# Mutations in a minibinder against an RDL2-related sulfurtransferase

The target was a *Saccharomycodes ludwigii* protein related to the mitochondrial thiosulfate sulfurtransferase RDL2. Its site combined helices and loops, with exposed hydrophobic side chains among polar and charged ones. The binder had 67 residues and lay against it with two helices.

Target sequence: MFTPKTIFKSSSQIKNSVLKLRLYTTNSNNNIKIPMAPTEYTFEKISKLIAHPHPGQVLVDVREPSELKNSGTIPGSLNIPYKSAPGSLNLPENEFKDLYSFDKPSKTNELIFYCAAGLRAKAAAELAQSFGYNKIGVYPGSMNEWLAKSGKIEKV

Starting binder: SSLRERMEELTKKLRKVFSEMRSILRRLQSPESEGDKERLEKELEGYGKENERLKEEMREVIRLERQ

Backbone model:
Amino acid sequence: MFTPKTIFKSSSQIKNSVLKLRLYTTNSNNNIKIPMAPTEYTFEKISKLIAHPHPGQVLVDVREPSELKNSGTIPGSLNIPYKSAPGSLNLPENEFKDLYSFDKPSKTNELIFYCAAGLRAKAAAELAQSFGYNKIGVYPGSMNEWLAKSGKIEKV
Amino acid sequence: SSLRERMEELTKKLRKVFSEMRSILRRLQSPESEGDKERLEKELEGYGKENERLKEEMREVIRLERQ
Repeated sequence: MFTPKTIFKSSSQIKNSVLKLRLYTTNSNNNIKIPMAPTEYTFEKISKLIAHPHPGQVLVDVREPSELKNSGTIPGSLNIPYKSAPGSLNLPENEFKDLYSFDKPSKTNELIFYCAAGLRAKAAAELAQSFGYNKIGVYPGSMNEWLAKSGKIEKV
Repeated sequence: SSLRERMEELTKKLRKVFSEMRSILRRLQSPESEGDKERLEKELEGYGKENERLKEEMREVIRLERQ
């Protein structure tokens, strides 16, 4: 008499294993995606981007709103404050839209983060990766460099 | 506020958990043995559950701040 159940992984067990692995890819074809290293942007690359905008690239100023009011922002940037609202990109699209005057960026976009000196931007980029944004850029020079090199400013 | 402090704590924890998951995924590209692979996959499962829990808590803190 055989045991009554040949146990293959249950649908729940298989989905749990696959869900974990599908957050990240591997080179071994397990459909686990390893997060890509962020693309580092220079002043010159940001300048070219604002002169020739591409709809797949989104500049994200992660400074607090008062900092934008004081200095302005890089033209075309979205403001998603890291300090006061670090979890914004983890919200469902409808809840994000309730908080912001713009739609939540698509997961297919490249998000290019900057702040005042670059540190918050690097942290925000890491969080965005953990929220499923796989195309990530950082402008490490940020507003300190942008202002020092007389970059264009959008008043807020 | 205590909600702002909670969000800061959750942010630090999430970044650490995500860093650990990246490390495990990198090691899974070249495991030392079948036993090592199984151990790493179990560890990854644990961090994956914690990652999802932290993200849910983050959403809850934001919802509370809106009140």

All structures and effects described here were computed, and none was measured in a binding experiment. Each variant was built on, and compared with, the working design: the best up to that point. Mutated positions always belong to the binder.

1. The first variant had valine in place of Glu41, which had no steady target contact, and leucine in place of Arg66, which lay against target Leu99. It was predicted to weaken binding and was dropped. Leu66 still met Leu99 and Val41 found no partner. The binder shifted, but these contacts did not explain the loss.

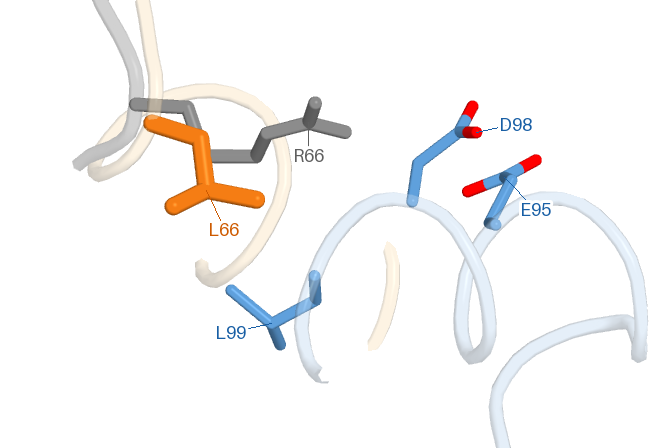
Leucine in place of Arg66 near target Glu95, Asp98 and Leu99, with the old side chain gray, the new one orange and the target's residues blue. Each close-up shows one of several predicted models, with close polar atoms joined by dashes; the text counts only contacts that most of the models share.

2. Methionine went in place of Thr11, which packed against target Tyr82 and Leu127, and leucine in place of Lys55, which met target Asn90 and Phe131. The pair was predicted to destabilize the complex severely. No reliable binding arrangement emerged; methionine may have crowded its spot, or leucine lacked lysine's reach and charge.

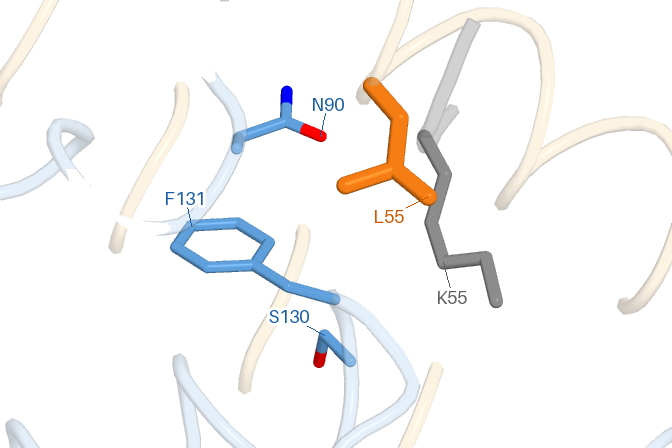
Leucine in place of Lys55, with target Asn90, Ser130 and Phe131.

3. This variant put tryptophan in place of Arg15 and leucine in place of Arg59. Arg15 had covered target Ala123 and Leu127 and salt-bridged Glu126, while Arg59 had hydrogen-bonded to target Asn90 and touched Leu91. Affinity was expected to fall sharply, and the binder could not be placed with confidence. Tryptophan's bulk or the removal of Arg59's hydrogen-bonding group could have been responsible.

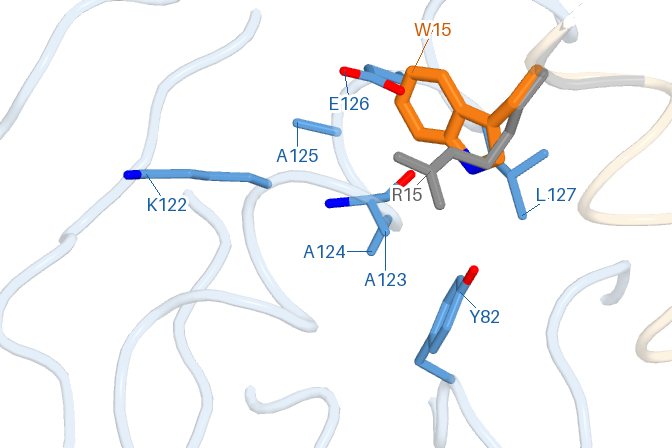
Tryptophan in place of Arg15, overlaid on the earlier pose near target Ala123, Glu126 and Leu127.

4. Aspartate went in place of Glu52, which lacked a steady partner, and tryptophan in place of Arg63, which salt-bridged target Glu95. These were predicted to weaken binding greatly. Neither new residue engaged the target. Binder Arg59 took over Glu95 and left Asn90, and binder Met58 lost target Phe131, suggesting that Arg63 had helped keep the second helix seated.

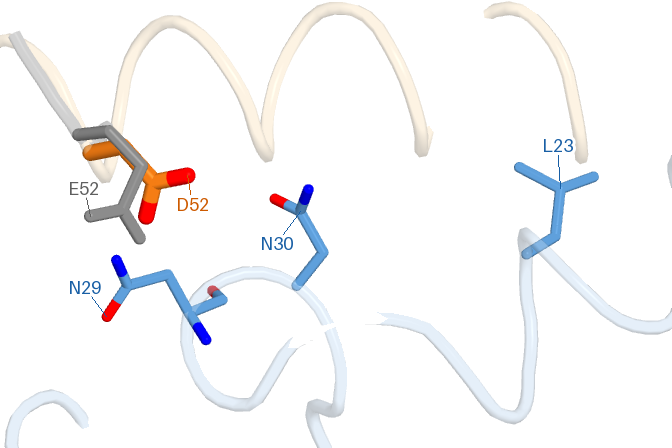
Aspartate in place of Glu52, with target Leu23, Asn29 and Asn30.

5. Valine in place of Glu45, which had no steady contact, came with methionine in place of Arg63, the partner of target Glu95. The variant was predicted to destabilize the complex. Val45 grazed target Ser17 and Val18, and Met63 rested on Glu95 without balancing its charge. The binder moved, and Arg59 and Met58 rearranged as before, again pointing to a role for the positive charge at 63.

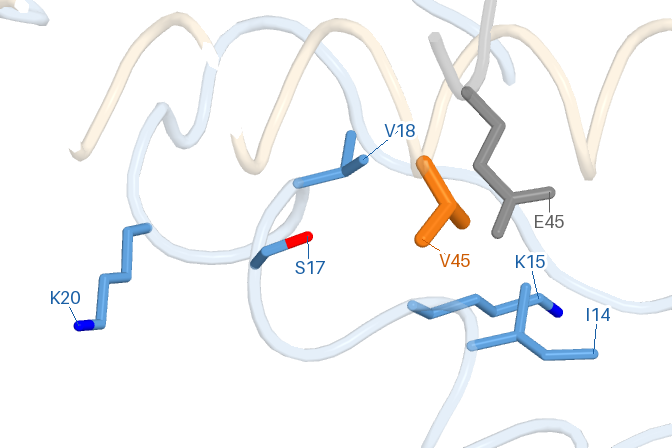
Valine in place of Glu45, with target Ser17, Val18 and Lys20.

6. Phenylalanine went in place of both Arg22, which lay on target Pro35, and Leu25, which lay on target Ile32. The variant was expected to reduce affinity markedly. Both rings packed on Pro35, and Phe25 also reached target Leu21. Two large aromatics may have been a poor fit for this loop.

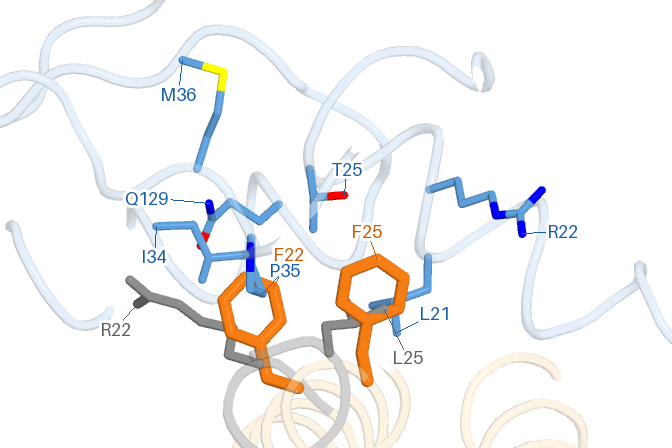
Phenylalanines in place of Arg22 and Leu25, with target Leu21, Ile34 and Pro35.

7. The mutations were glutamate in place of Leu14, which packed against target Leu127 and Phe131, and arginine in place of Glu52, which had no steady partner. Binding was predicted to weaken drastically, with no dependable placement of the binder. A carboxylate against those hydrophobic residues was the likelier cause, though Arg52 could have contributed.

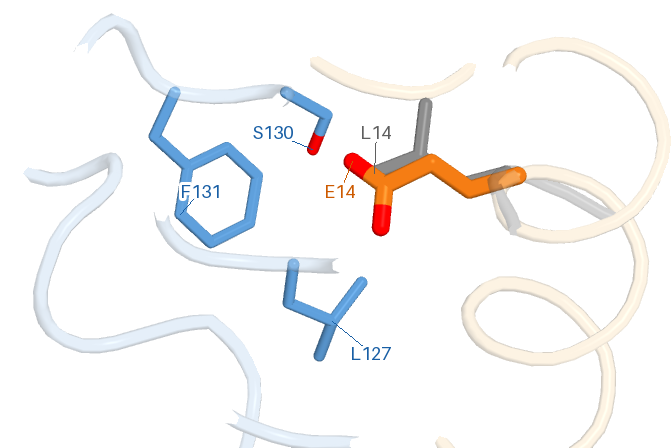
Glutamate in place of Leu14, overlaid on the earlier pose near target Leu127, Ser130 and Phe131.

8. Alanine went in place of Arg15, which contacted target Ala123, Glu126 and Leu127, and glutamine in place of Glu41, which held nothing steadily. The variant was predicted to destabilize the complex strongly. In a shifted pose, Ala15 only brushed Glu126, and Gln41 brushed target Leu21. Alanine was probably too short to cover Leu127.

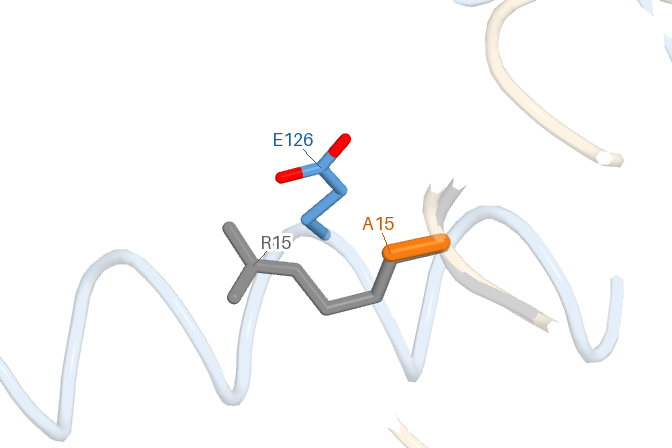
Alanine in place of Arg15 near target Glu126, with the old binder overlaid on the new pose.

9. Leucine went in place of Arg15, the salt-bridge partner of target Glu126, and lysine in place of Arg22, which lay on target Pro35. The pair was predicted to strengthen binding and entered the working design. Leu15 packed on Glu126 and Leu127, while Lys22 kept Pro35 and took over the salt bridge. Binder Phe18 also gained contact with Glu126. The two mutations apparently shared out Arg15's hydrophobic and electrostatic roles.

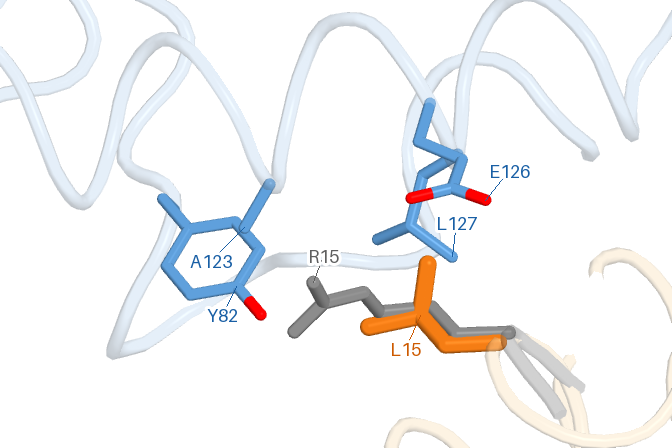
Leucine in place of Arg15, with target Tyr82, Ala123, Glu126 and Leu127.

10. Alanine in place of Leu25, which rested on target Ile32, came with leucine in place of Asn51, which grazed target Ser130. The variant was expected to enhance affinity and became the working design. Ala25 packed on target Ile34 and Leu51 still only grazed Ser130, while binder Leu14 and Leu28 lost their packing on target Phe131 and Ile32, respectively. A small side chain may have let the loop settle, or leucine may have favored the binder's helix.

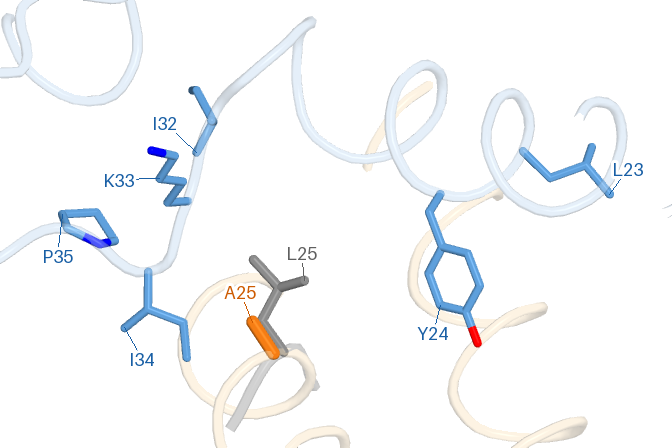
Alanine in place of Leu25, with target Ile32, Ile34 and Pro35.

11. Tyrosine went in place of Lys22, which met target Pro35 and Glu126, and arginine in place of Lys55, which met target Asn90 and Phe131 and by now hydrogen-bonded to the Ser130 backbone. These were predicted to weaken binding greatly. Arg55 kept all of lysine's contacts, but Tyr22 kept only Pro35, so the lost salt bridge was a plausible cause. The binder shifted, and its Arg66 lost a contact with target Asp98.

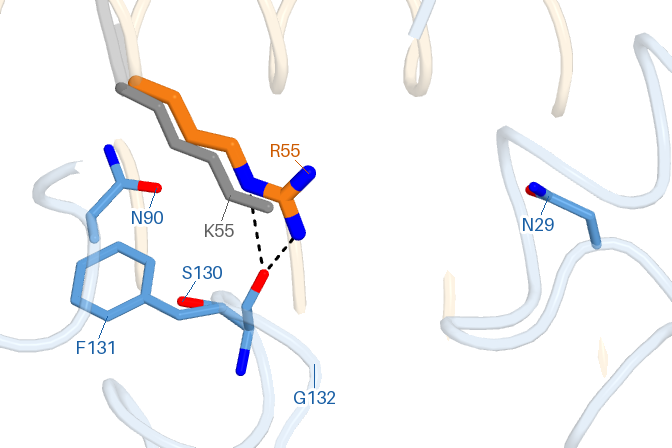
Arginine in place of Lys55, with target Asn90, Ser130 and Phe131.

12. Lysine went in place of Arg4, which brushed target Lys83, and isoleucine in place of Leu14, which now only skimmed target Leu127, Ser130 and Phe131. Predicted affinity was essentially unchanged, so the working design stayed. Lys4 had no steady partner and Ile14 packed on Leu127, as might be expected of two conservative mutations.

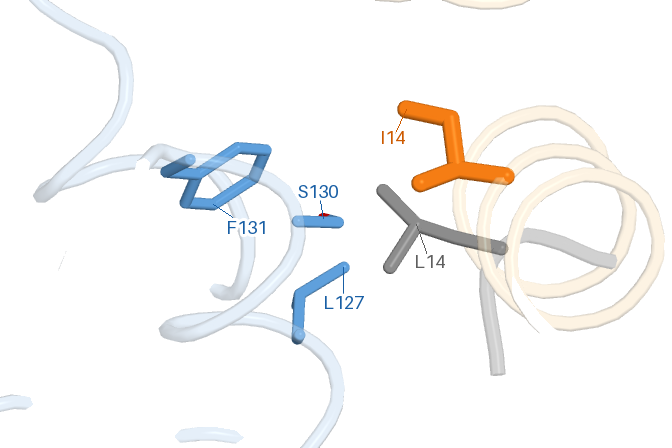
Isoleucine in place of Leu14, with target Leu127, Ser130 and Phe131.

13. This variant had glutamate in place of Lys12 and alanine in place of Glu45, neither of which had held the target steadily. It was predicted to leave binding about the same and was not kept. The pose moved and Ala45 met target Lys20, while Glu12 stayed free. Both positions seemed peripheral.

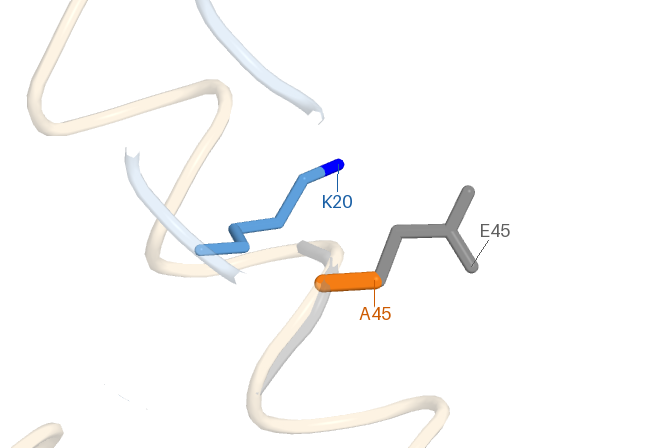
Alanine in place of Glu45 near target Lys20, with the old binder overlaid on the new pose.

14. Methionine went in place of Arg4 and alanine in place of Leu14, both only lightly in touch with the target. The predicted stability of the complex hardly changed, and neither mutation was retained. The binder shifted, Met4 found no partner, Ala14 grazed target Leu127, and binder Lys55 lost its bond to target Ser130. Position 14 apparently needed little bulk in this design.

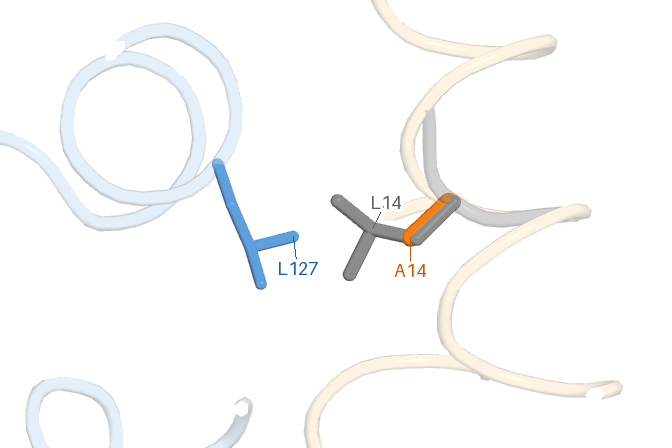
Alanine in place of Leu14 near target Leu127, with the old binder overlaid on the new pose.

15. Aspartate in place of Glu45, which had no steady partner, accompanied valine in place of Leu51, which skimmed target Ser130. Affinity was expected to stay level, and the working design stood. Each new residue behaved like the old one. A shift brought binder Leu14 onto target Leu127 and Phe131 but parted binder Arg66 from target Asp98, changes that may have offset each other.

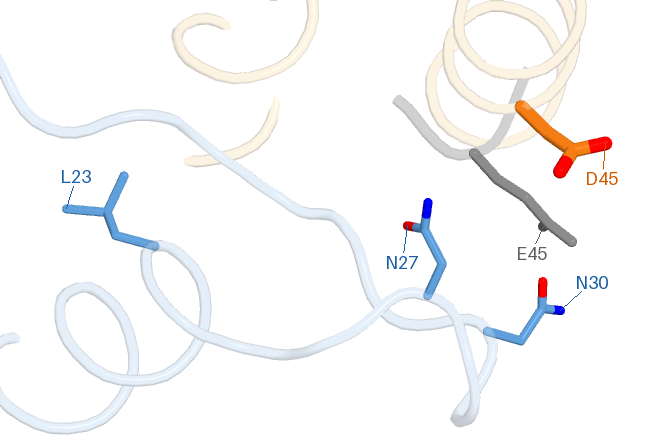
Aspartate in place of Glu45, with target Leu23, Asn27 and Asn30.

16. Asparagine went in place of Leu44, by now without a steady contact, and proline in place of Lys55, which joined target Asn90, Ser130 and Phe131. The variant was predicted to destabilize the complex severely. The binder moved, and Asn44 brushed target Ile32. Pro55 kept Phe131 and the backbone bond to Asn90, but lost the Ser130 bond and the packing on Asn90. Proline may also have distorted the helix.

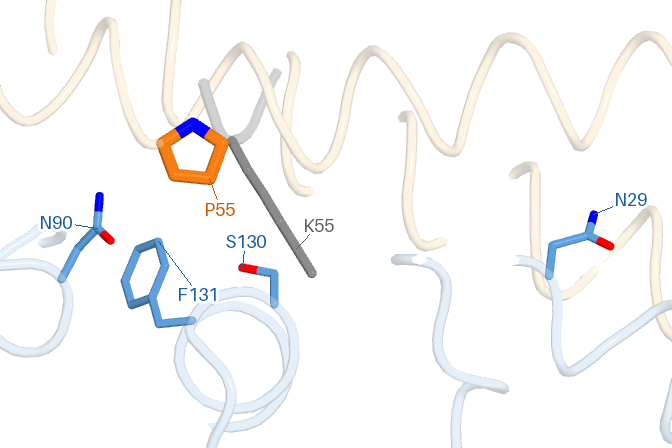
Proline in place of Lys55, with target Asn90, Ser130 and Phe131.

17. Serine went in place of Glu45, which lacked a steady partner, and asparagine in place of Lys55, the link to target Asn90, Ser130 and Phe131. The pair was expected to reduce affinity sharply. In a shifted pose, Ser45 grazed target Val18, and Asn55 held only Asn90. Since position 45 had tolerated alanine and aspartate, the shorter side chain at 55 was the likelier cause.

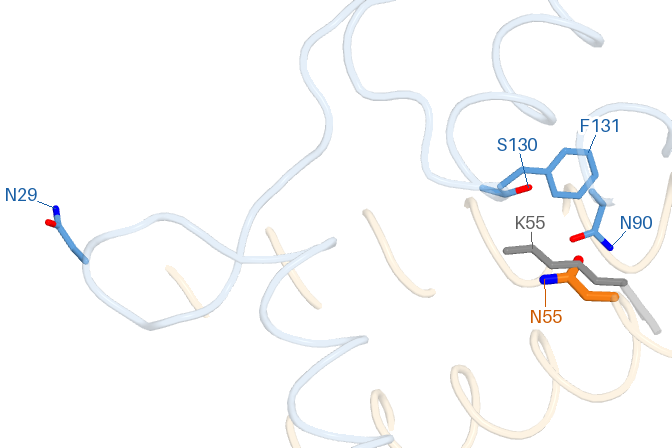
Asparagine in place of Lys55, with target Asn90, Ser130 and Phe131.

The best design overall was variant 10, which carried Leu15, Lys22, Ala25 and Leu51. Its interface was modelled with confidence, and it was predicted to bind more strongly than the starting binder.

Final binder: SSLRERMEELTKKLLKVFSEMKSIARRLQSPESEGDKERLEKELEGYGKELERLKEEMREVIRLERQ

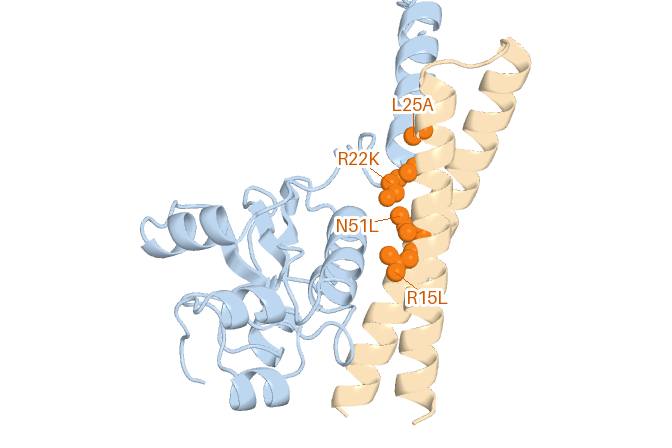
The final complex, with the target pale blue, the binder pale orange and the mutated side chains as orange spheres.

Mutations always came in pairs, so the preferences of single positions were inferred. On the binder's first helix, the predictions favored a medium-sized hydrophobic residue at 15 over target Leu127, lysine at 22 to pair with target Glu126, and a small residue at 25 against target Ile34. Binder Met7, Thr11 and Phe18 added packing on target Pro86, Leu127 and the Pro35–Ser130 surface, respectively.

On the second helix, they favored keeping lysine at 55 to span target Asn90, Ser130 and Phe131, and arginines at 59 and 63 for target Asn90 and Glu95. Binder Met58, Ile62 and Arg66 covered target Phe131, Leu91 and Leu99, respectively. The predictions argued against aromatics at 22 and 25, very large or very small residues at 15, a negative charge at 14, shorter side chains at 55, and loss of the positive charge at 63.